Minibinder edits against UPF0102 protein HKBW3S34_00748

The starting design was a 92-residue minibinder that rested two helices against UPF0102 protein HKBW3S34_00748 from Candidatus Hakubella thermalkaliphila. All structures and binding effects described here came from computation, not experiment.

Target sequence: MDMALSKGARGELLARQFLAQNGYTIIHTNYRCKIGEIDIIALRGETLSFVEVRSRYSSTVCHPLESVDWIKQWKIKRIAELFLSRNGKYGHLKVRFDIVTILQEGQRRTLQHIPDAFR

Starting binder sequence: MPRLSLTPEEATALHDEQLERARRIAEEAGYEIDNDVLELIWLAAMQIVEDHYAIAAGSTEDIDSPEVQARMREARERRIREFEERLRRLRQ

Co-folded model of the target and the binder:
Amino acid sequence: MDMALSKGARGELLARQFLAQNGYTIIHTNYRCKIGEIDIIALRGETLSFVEVRSRYSSTVCHPLESVDWIKQWKIKRIAELFLSRNGKYGHLKVRFDIVTILQEGQRRTLQHIPDAFR
Amino acid sequence: MPRLSLTPEEATALHDEQLERARRIAEEAGYEIDNDVLELIWLAAMQIVEDHYAIAAGSTEDIDSPEVQARMREARERRIREFEERLRRLRQ
Repeated sequence: MDMALSKGARGELLARQFLAQNGYTIIHTNYRCKIGEIDIIALRGETLSFVEVRSRYSSTVCHPLESVDWIKQWKIKRIAELFLSRNGKYGHLKVRFDIVTILQEGQRRTLQHIPDAFR
Repeated sequence: MPRLSLTPEEATALHDEQLERARRIAEEAGYEIDNDVLELIWLAAMQIVEDHYAIAAGSTEDIDSPEVQARMREARERRIREFEERLRRLRQ
């Protein structure tokens, strides 16, 4: 059954489960528009987080903040702007852009949530 | 050594230029710049920048060469034609 999930979809599932376990309400997964997609939109307290999930395989360790390229950051910011314009009930919340990294090293998997990773 | 990528500054300038170009095309064609039109404007500028990165990365020649520049120009014009078509479909 889980054999149908791609590595990206599995990473997004793990990130969603981690966020939920840490008190986030998952508002949306895979929010799409013409310019791209936001992997997870999550709410906790007064903060609405737009979350990019990254899965990495490494024979060398890469720091999770090493890069989300400026194109991807630009896309995420624009998609978030559209989401808020179409969902005015969240307009009072603090907006935050987060990265969740899932590093696979052989059999070991490390999840790191990096809140406020870019603006 | 051939240069095979845009600098961040070049990509930002290209993005801003094409964003303004697409907005002007929509305005001159009489479209109200609502969220749907704005999304198409953003898509066009983004696709152009992505095409330039892809063309540069796929080339064995310096991106300043006439051949690479011609491919980049054609990519920009193709994306603008696609944008104009998408605008027309919004009126349906």

Binder helix 1 touched the target's W70 and W74 through A11 and H15. Helix 2 supplied most of the interface, with W42 and M46 against the target's I35 and neighboring helical face, and D36, E39 and E50 pairing with the target's basic side chains. Each candidate was built on the parent sequence, the best design up to that point, and compared with it.

1. W42V and L43P changed adjacent residues in helix 2. W42 had lain against the target's I35, W74, R78, E81 and L82, and L43 against its K34 and I35. The candidate scored far below the parent sequence. It had no reliable pose, so its contacts could not be read. Valine removes most of a broad packing surface and proline disrupts helices, so either could have been responsible.

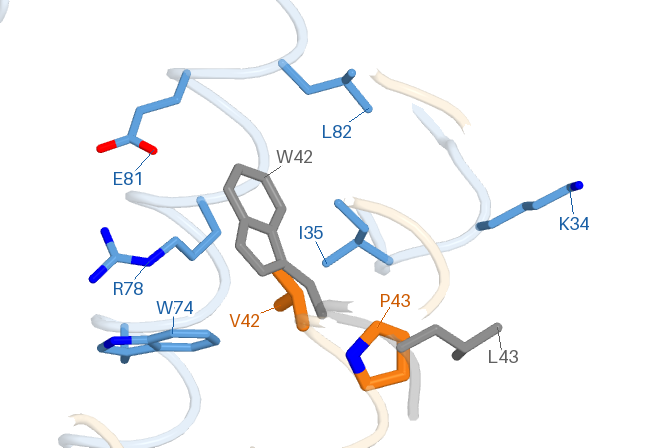
W42V and L43P near target K34, I35, W74 and L82, with old side chains in gray, new ones in orange and target residues in blue. In every panel, a dashed line is a polar contact in that particular model; the text goes by what most predictions agree on, which may be fewer bonds.

2. T12V altered a helix 1 residue that only grazed target W70. It came with E39T, at a glutamate that touched target C33, K34 and L82, hydrogen-bonded to the K34 backbone and formed a salt bridge with R86. The pair was predicted to impair binding severely. Again the model could not place the binder with confidence. Threonine lacks glutamate's reach and charge, a plausible cause, although T12V may have contributed.

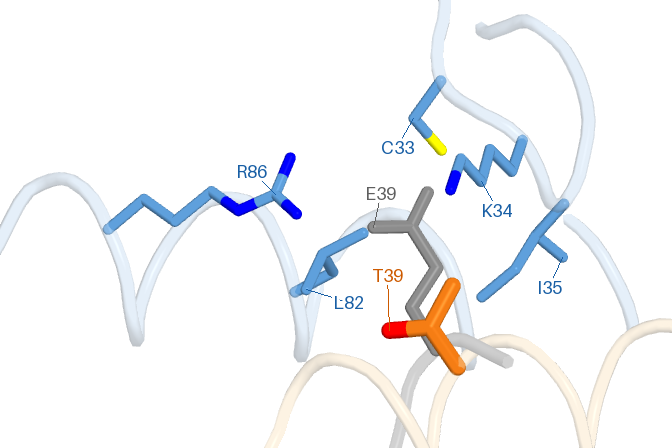
E39T beside target C33, K34, L82 and R86.

3. W42Y and L43E replaced the tryptophan spanning target I35 and the helical face, and the leucine on target K34 and I35. The modelled interaction got stronger, and this candidate became the parent sequence. Y42 kept target I35, E81 and L82, while E43 touched only K34. The pose shifted: binder P8 reached target W70, A11 reached W74, and T12 took over from H15 in hydrogen-bonding to W74. A smaller ring may have let the binder settle differently, and glutamate suits a basic neighborhood, but neither edit was tested alone.

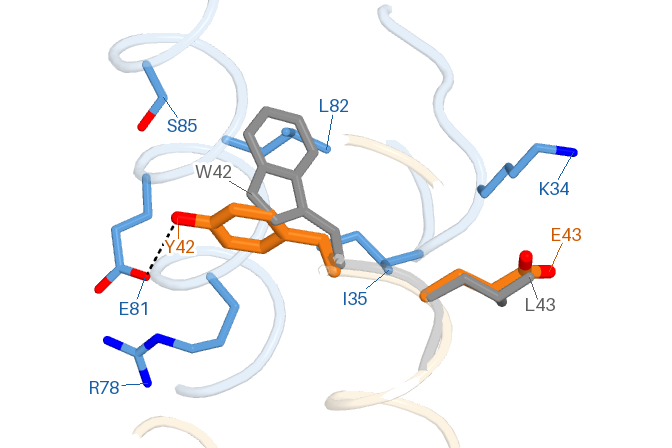
W42Y and L43E near target K34, I35, E81 and L82, with the old binder laid onto the new pose.

4. P8F and A11L enlarged two helix 1 residues, P8 on target W70 and A11 on target W70 and W74. The change was computed to be highly unfavorable. F8 touched both tryptophans, but L11 kept only W74, and binder L38 and Y53 lost target S85 and W70, respectively. Enlarging both residues together may have disturbed how the helices sat.

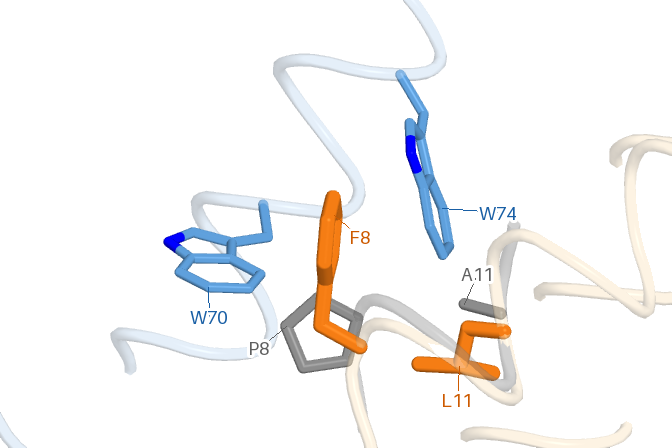
P8F and A11L at target W70 and W74, with the old binder laid onto the new pose.

5. L40V and Y42I put beta-branched residues in helix 2, where L40 had touched target K34 and Y42 had covered target I35, E81 and L82. This candidate was predicted to bind much more weakly. V40 made no lasting contact, I42 reached only I35, and binder T12 lost its hydrogen bond to target W74. Both side chains were probably too short to cover the same surface.

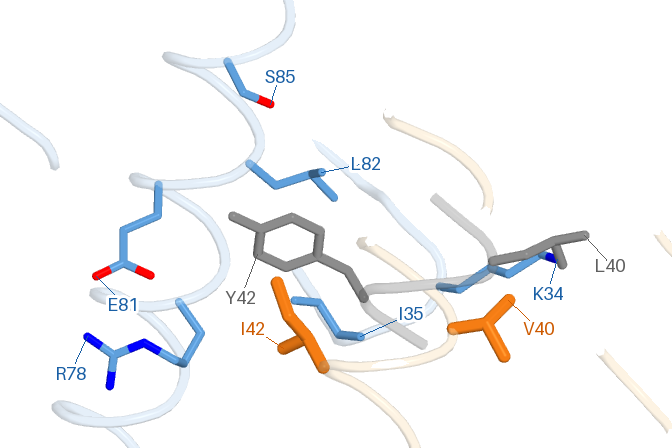
Y42I and L40V near target K34, I35, E81 and L82.

6. L38F and Y53I lay toward opposite ends of helix 2, with L38 on target L82 and S85 and Y53 on target W70. Predicted binding was essentially unchanged, and the parent sequence was kept. F38 preserved both contacts, while I53 touched target I71 instead of W70. Both sites seemed to accept another hydrophobic side chain.

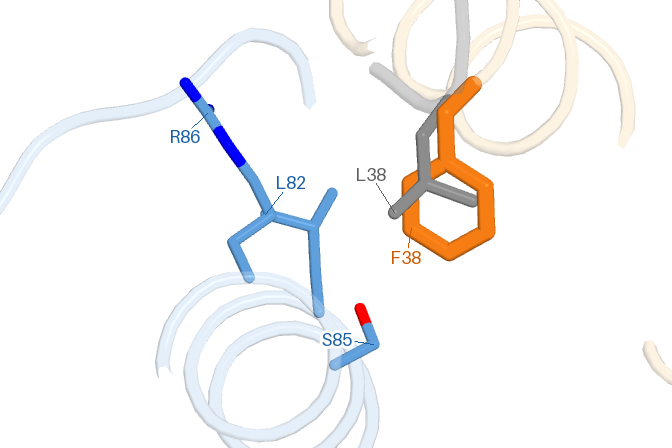
L38F against target L82, S85 and R86.

7. S5F changed a loop residue with no steady hold on the target, and E39D shortened the acid that engaged target K34 and R86. The candidate scored about level with the parent sequence and was not adopted. F5 stayed off the interface. D39 lost the backbone hydrogen bond but still touched K34 and paired with R86, so keeping the charge may have been enough here.

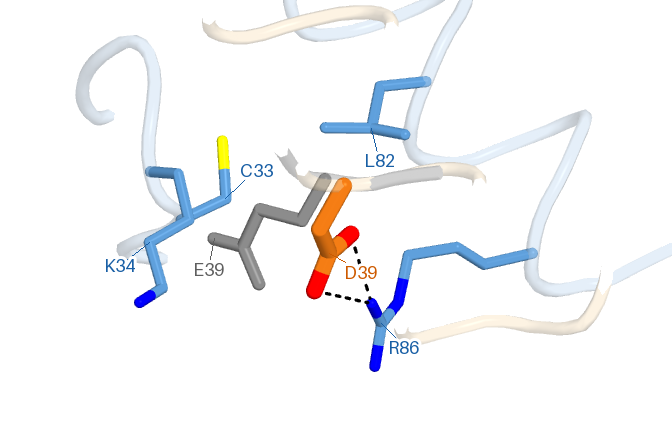
E39D near target C33, K34 and R86.

8. A11V enlarged the helix 1 alanine on target W70 and W74, and N35D put a charge on the helix 2 asparagine touching target R86. Together they were predicted to improve binding, and both were carried forward in the new parent sequence. Each residue kept the same partners. Valine may have fitted the tryptophans more snugly, and aspartate may have complemented the arginine, although no salt bridge appeared. The credit could not be divided.

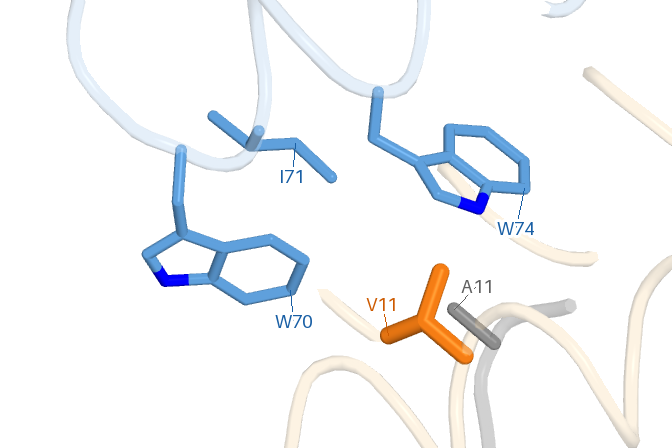
A11V beside target W70, I71 and W74.

9. P8S and Y42Q introduced polar side chains where P8 had met target W70 and Y42 had met target I35 and L82. The modelled interaction got weaker. S8 still touched W70, but Q42 only brushed I35, L82 and R86, and binder D35, L38 and E39 each lost an interaction. Glutamine was probably a poor substitute for a ring on this hydrophobic patch.

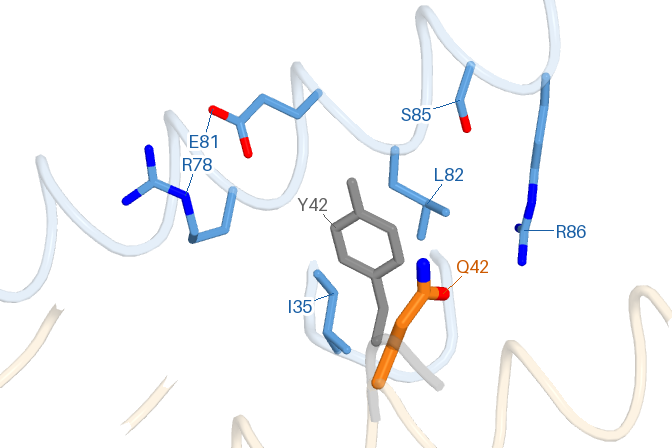
Y42Q near target I35, L82 and R86.

10. P8I replaced the proline on target W70, and E39D shortened the glutamate that held target C33, K34 and R86. The candidate scored below the parent sequence. I8 added target W74, while D39 kept its salt bridge but lost C33 and the backbone hydrogen bond. Binder L40 also left target K34. Since E39D had been tolerated in candidate 7, P8I or the changed parent sequence may have made the difference.

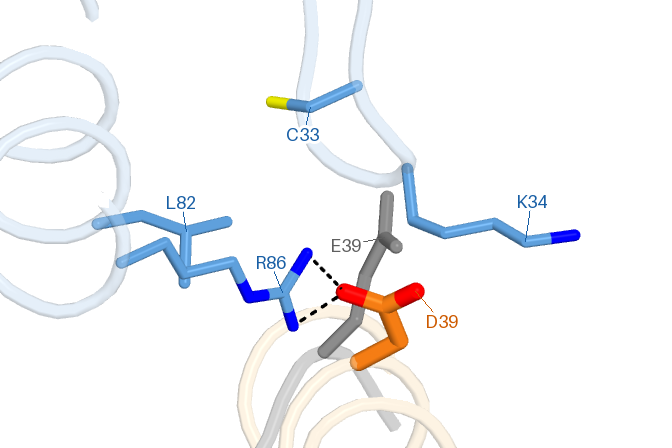
E39D among target C33, K34, L82 and R86.

11. L40I and M46L were conservative swaps in helix 2, where L40 touched target K34 and M46 touched target I35, W74, K75 and R78. The pair was predicted to impair binding greatly. I40 lost steady contact, L46 no longer reached R78, and binder T12 lost its hydrogen bond to W74. Side-chain shape appeared to matter here, beyond hydrophobicity alone.

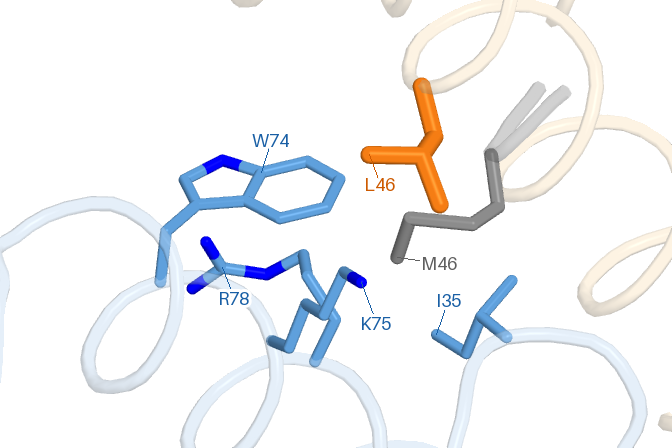
M46L facing target I35, W74, K75 and R78.

12. V11I and T12H enlarged the helix 1 valine on target W70 and W74 and the threonine hydrogen-bonded to W74. Much weaker binding was predicted. I11 kept only W70, and H12 barely reached either tryptophan. Loosening the hold on W74, including that hydrogen bond, was a likely cause.

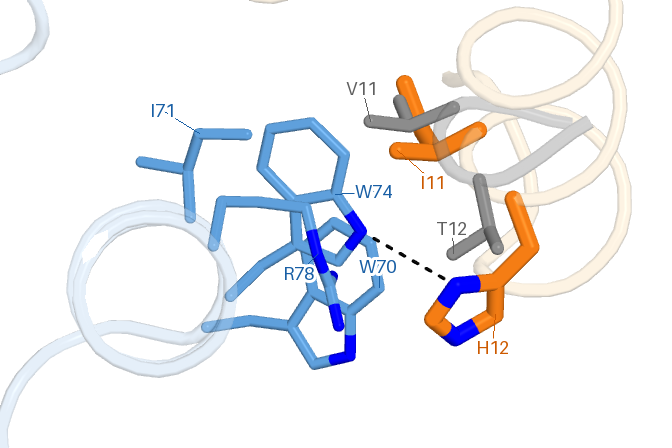
V11I and T12H next to target W70 and W74.

13. L38Y and Y42L exchanged the residue types of L38, on target L82, and Y42, on target I35 and L82. The exchange was computed to be strongly unfavorable. Both new residues kept those partners, although binder T12 lost its hydrogen bond to target W74. The contacts explained little, but position 38 had already tolerated a ring, which pointed tentatively to the loss of the ring at 42.

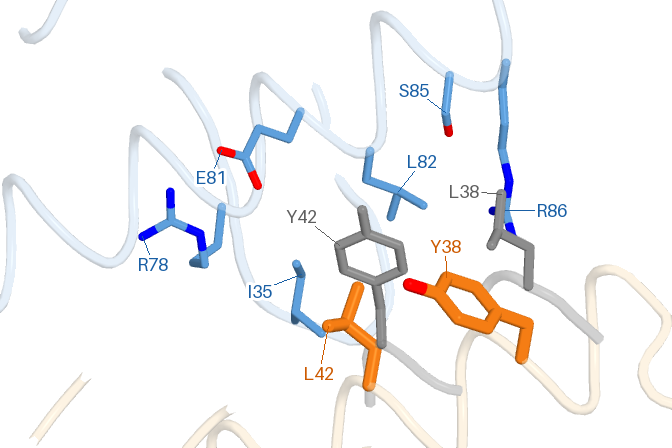
Y42L and L38Y near target I35, L82 and S85.

14. M46Y replaced the methionine lying across target I35, W74, K75 and R78, and Y53I replaced the tyrosine on target W70 and I71. This candidate was predicted to bind more weakly. Y46 lost R78, I53 had no stable contact, and binder E50 lost its salt bridge with target K75. Y53I had been tolerated in candidate 6, so the rigid ring at 46 was the likelier cause.

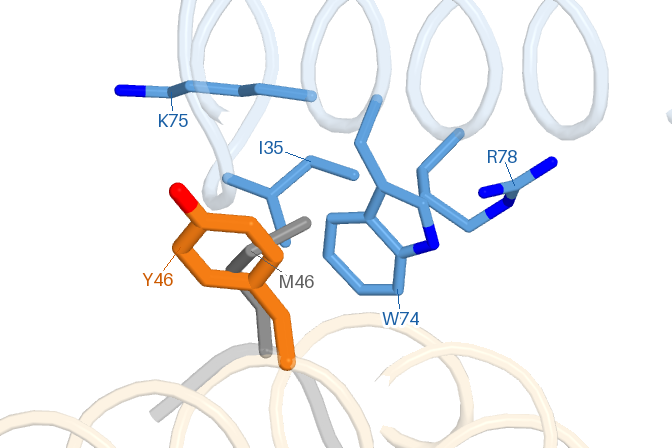
M46Y against target I35, W74, K75 and R78.

15. E39V and L40Y changed the glutamate engaging target C33, K34 and R86 and the adjacent leucine on K34. The modelled interaction got far weaker. V39 touched target L82 and R86 but could form neither the salt bridge nor the hydrogen bond, and Y40 found no steady partner. Losing the charge and both holds on K34 probably outweighed the new packing.

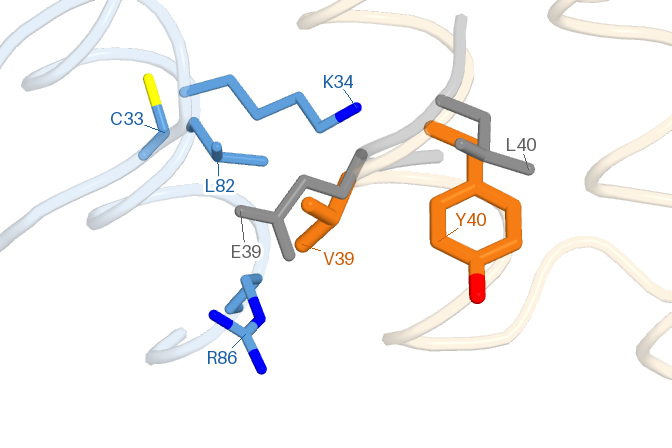
E39V and L40Y near target C33, K34, L82 and R86.

16. V11F and H15F placed phenylalanines in helix 1, where V11 touched target W70 and W74 and H15 touched target W74 and R78. The change was computed to be roughly neutral, and the parent sequence stayed. Both rings kept the same partners. Position 11 apparently had room for bulk, so size there alone did not explain candidates 4 and 12.

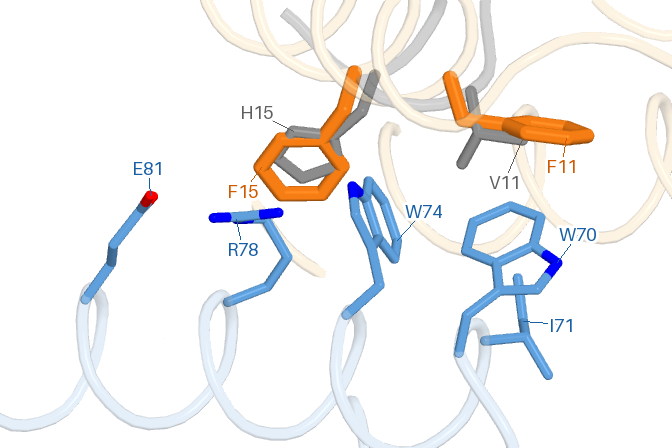
H15F and V11F beside target W70, W74 and R78.

17. L40E and M46D put acids in place of the leucine on target K34 and the methionine on target I35, W74, K75 and R78. The candidate scored far below the parent sequence. E40 and D46 formed salt bridges with K34 and K75, but D46 lost I35 and R78, the pose shifted, and binder V11 and T12 let go of W74. The new charge pairs seemingly could not make up for the lost hydrophobic packing.

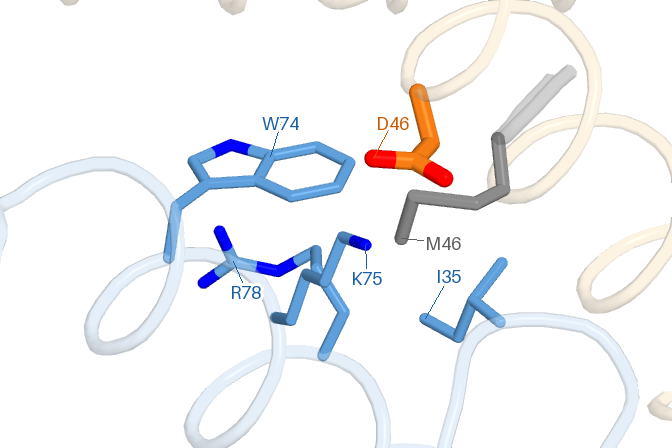
M46D near target I35, W74, K75 and R78.

18. L38D and M46Y replaced the leucine on target L82 and the methionine between target I35 and the helical face. A large loss of binding was predicted. D38 traded L82 for a hydrogen bond to target S85. As in candidate 14, Y46 missed target R78 and binder E50 lost its salt bridge with K75. The larger drop here suggested an added cost from losing the hydrophobic residue at 38.

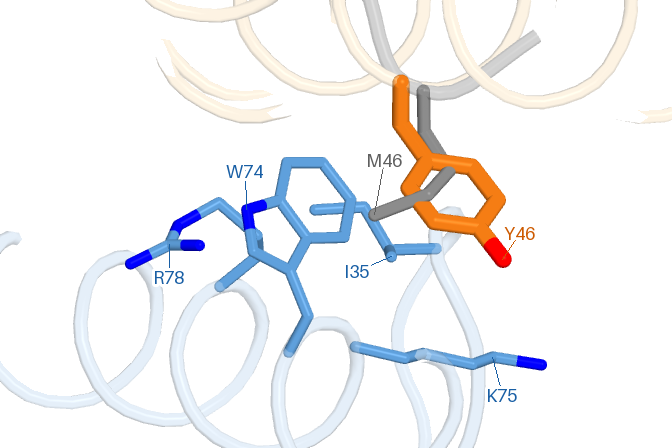
M46Y amid target I35, W74, K75 and R78.

The best design overall was candidate 8, which carried A11V, N35D, W42Y and L43E. It was predicted to bind far more tightly than the starting design, and its interface was modelled with confidence.

Final binder sequence: MPRLSLTPEEVTALHDEQLERARRIAEEAGYEIDDDVLELIYEAAMQIVEDHYAIAAGSTEDIDSPEVQARMREARERRIREFEERLRRLRQ

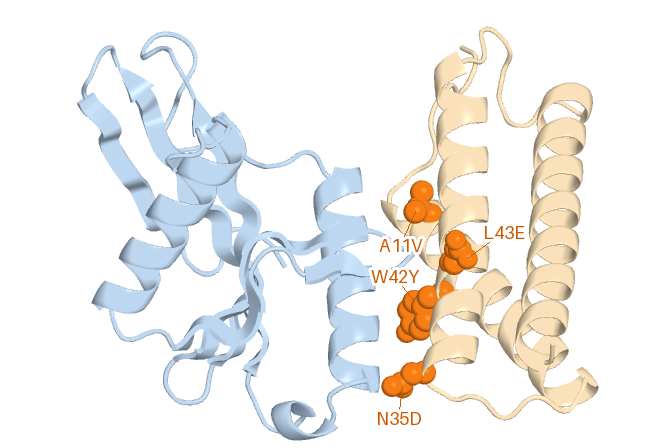
The whole final complex, with the target in pale blue, the binder in pale orange and the side chains that differ from the start as orange spheres.

Because edits came in pairs, the preferences of single positions remained inferences. At the center, the predictions favored an aromatic residue at binder position 42, with tyrosine over target I35 and L82, and a flexible methionine at 46 reaching target I35, W74, K75 and R78. They also favored leucine at 40 against target K34, and leucine or phenylalanine at 38 against target L82. Around that core, they favored acids facing the target's basic residues: D35 and especially E39 toward R86, E43 toward K34 and E50 toward K75. In helix 1, they favored P8 and V11 on the target's tryptophans, with T12 hydrogen-bonded to W74, while positions 11 and 15 together tolerated phenylalanine. The changes they disfavored were removing the ring at 42 or the charge at 39, replacing L40 or M46, putting proline within helix 2, and trading hydrophobic packing for extra polar contacts.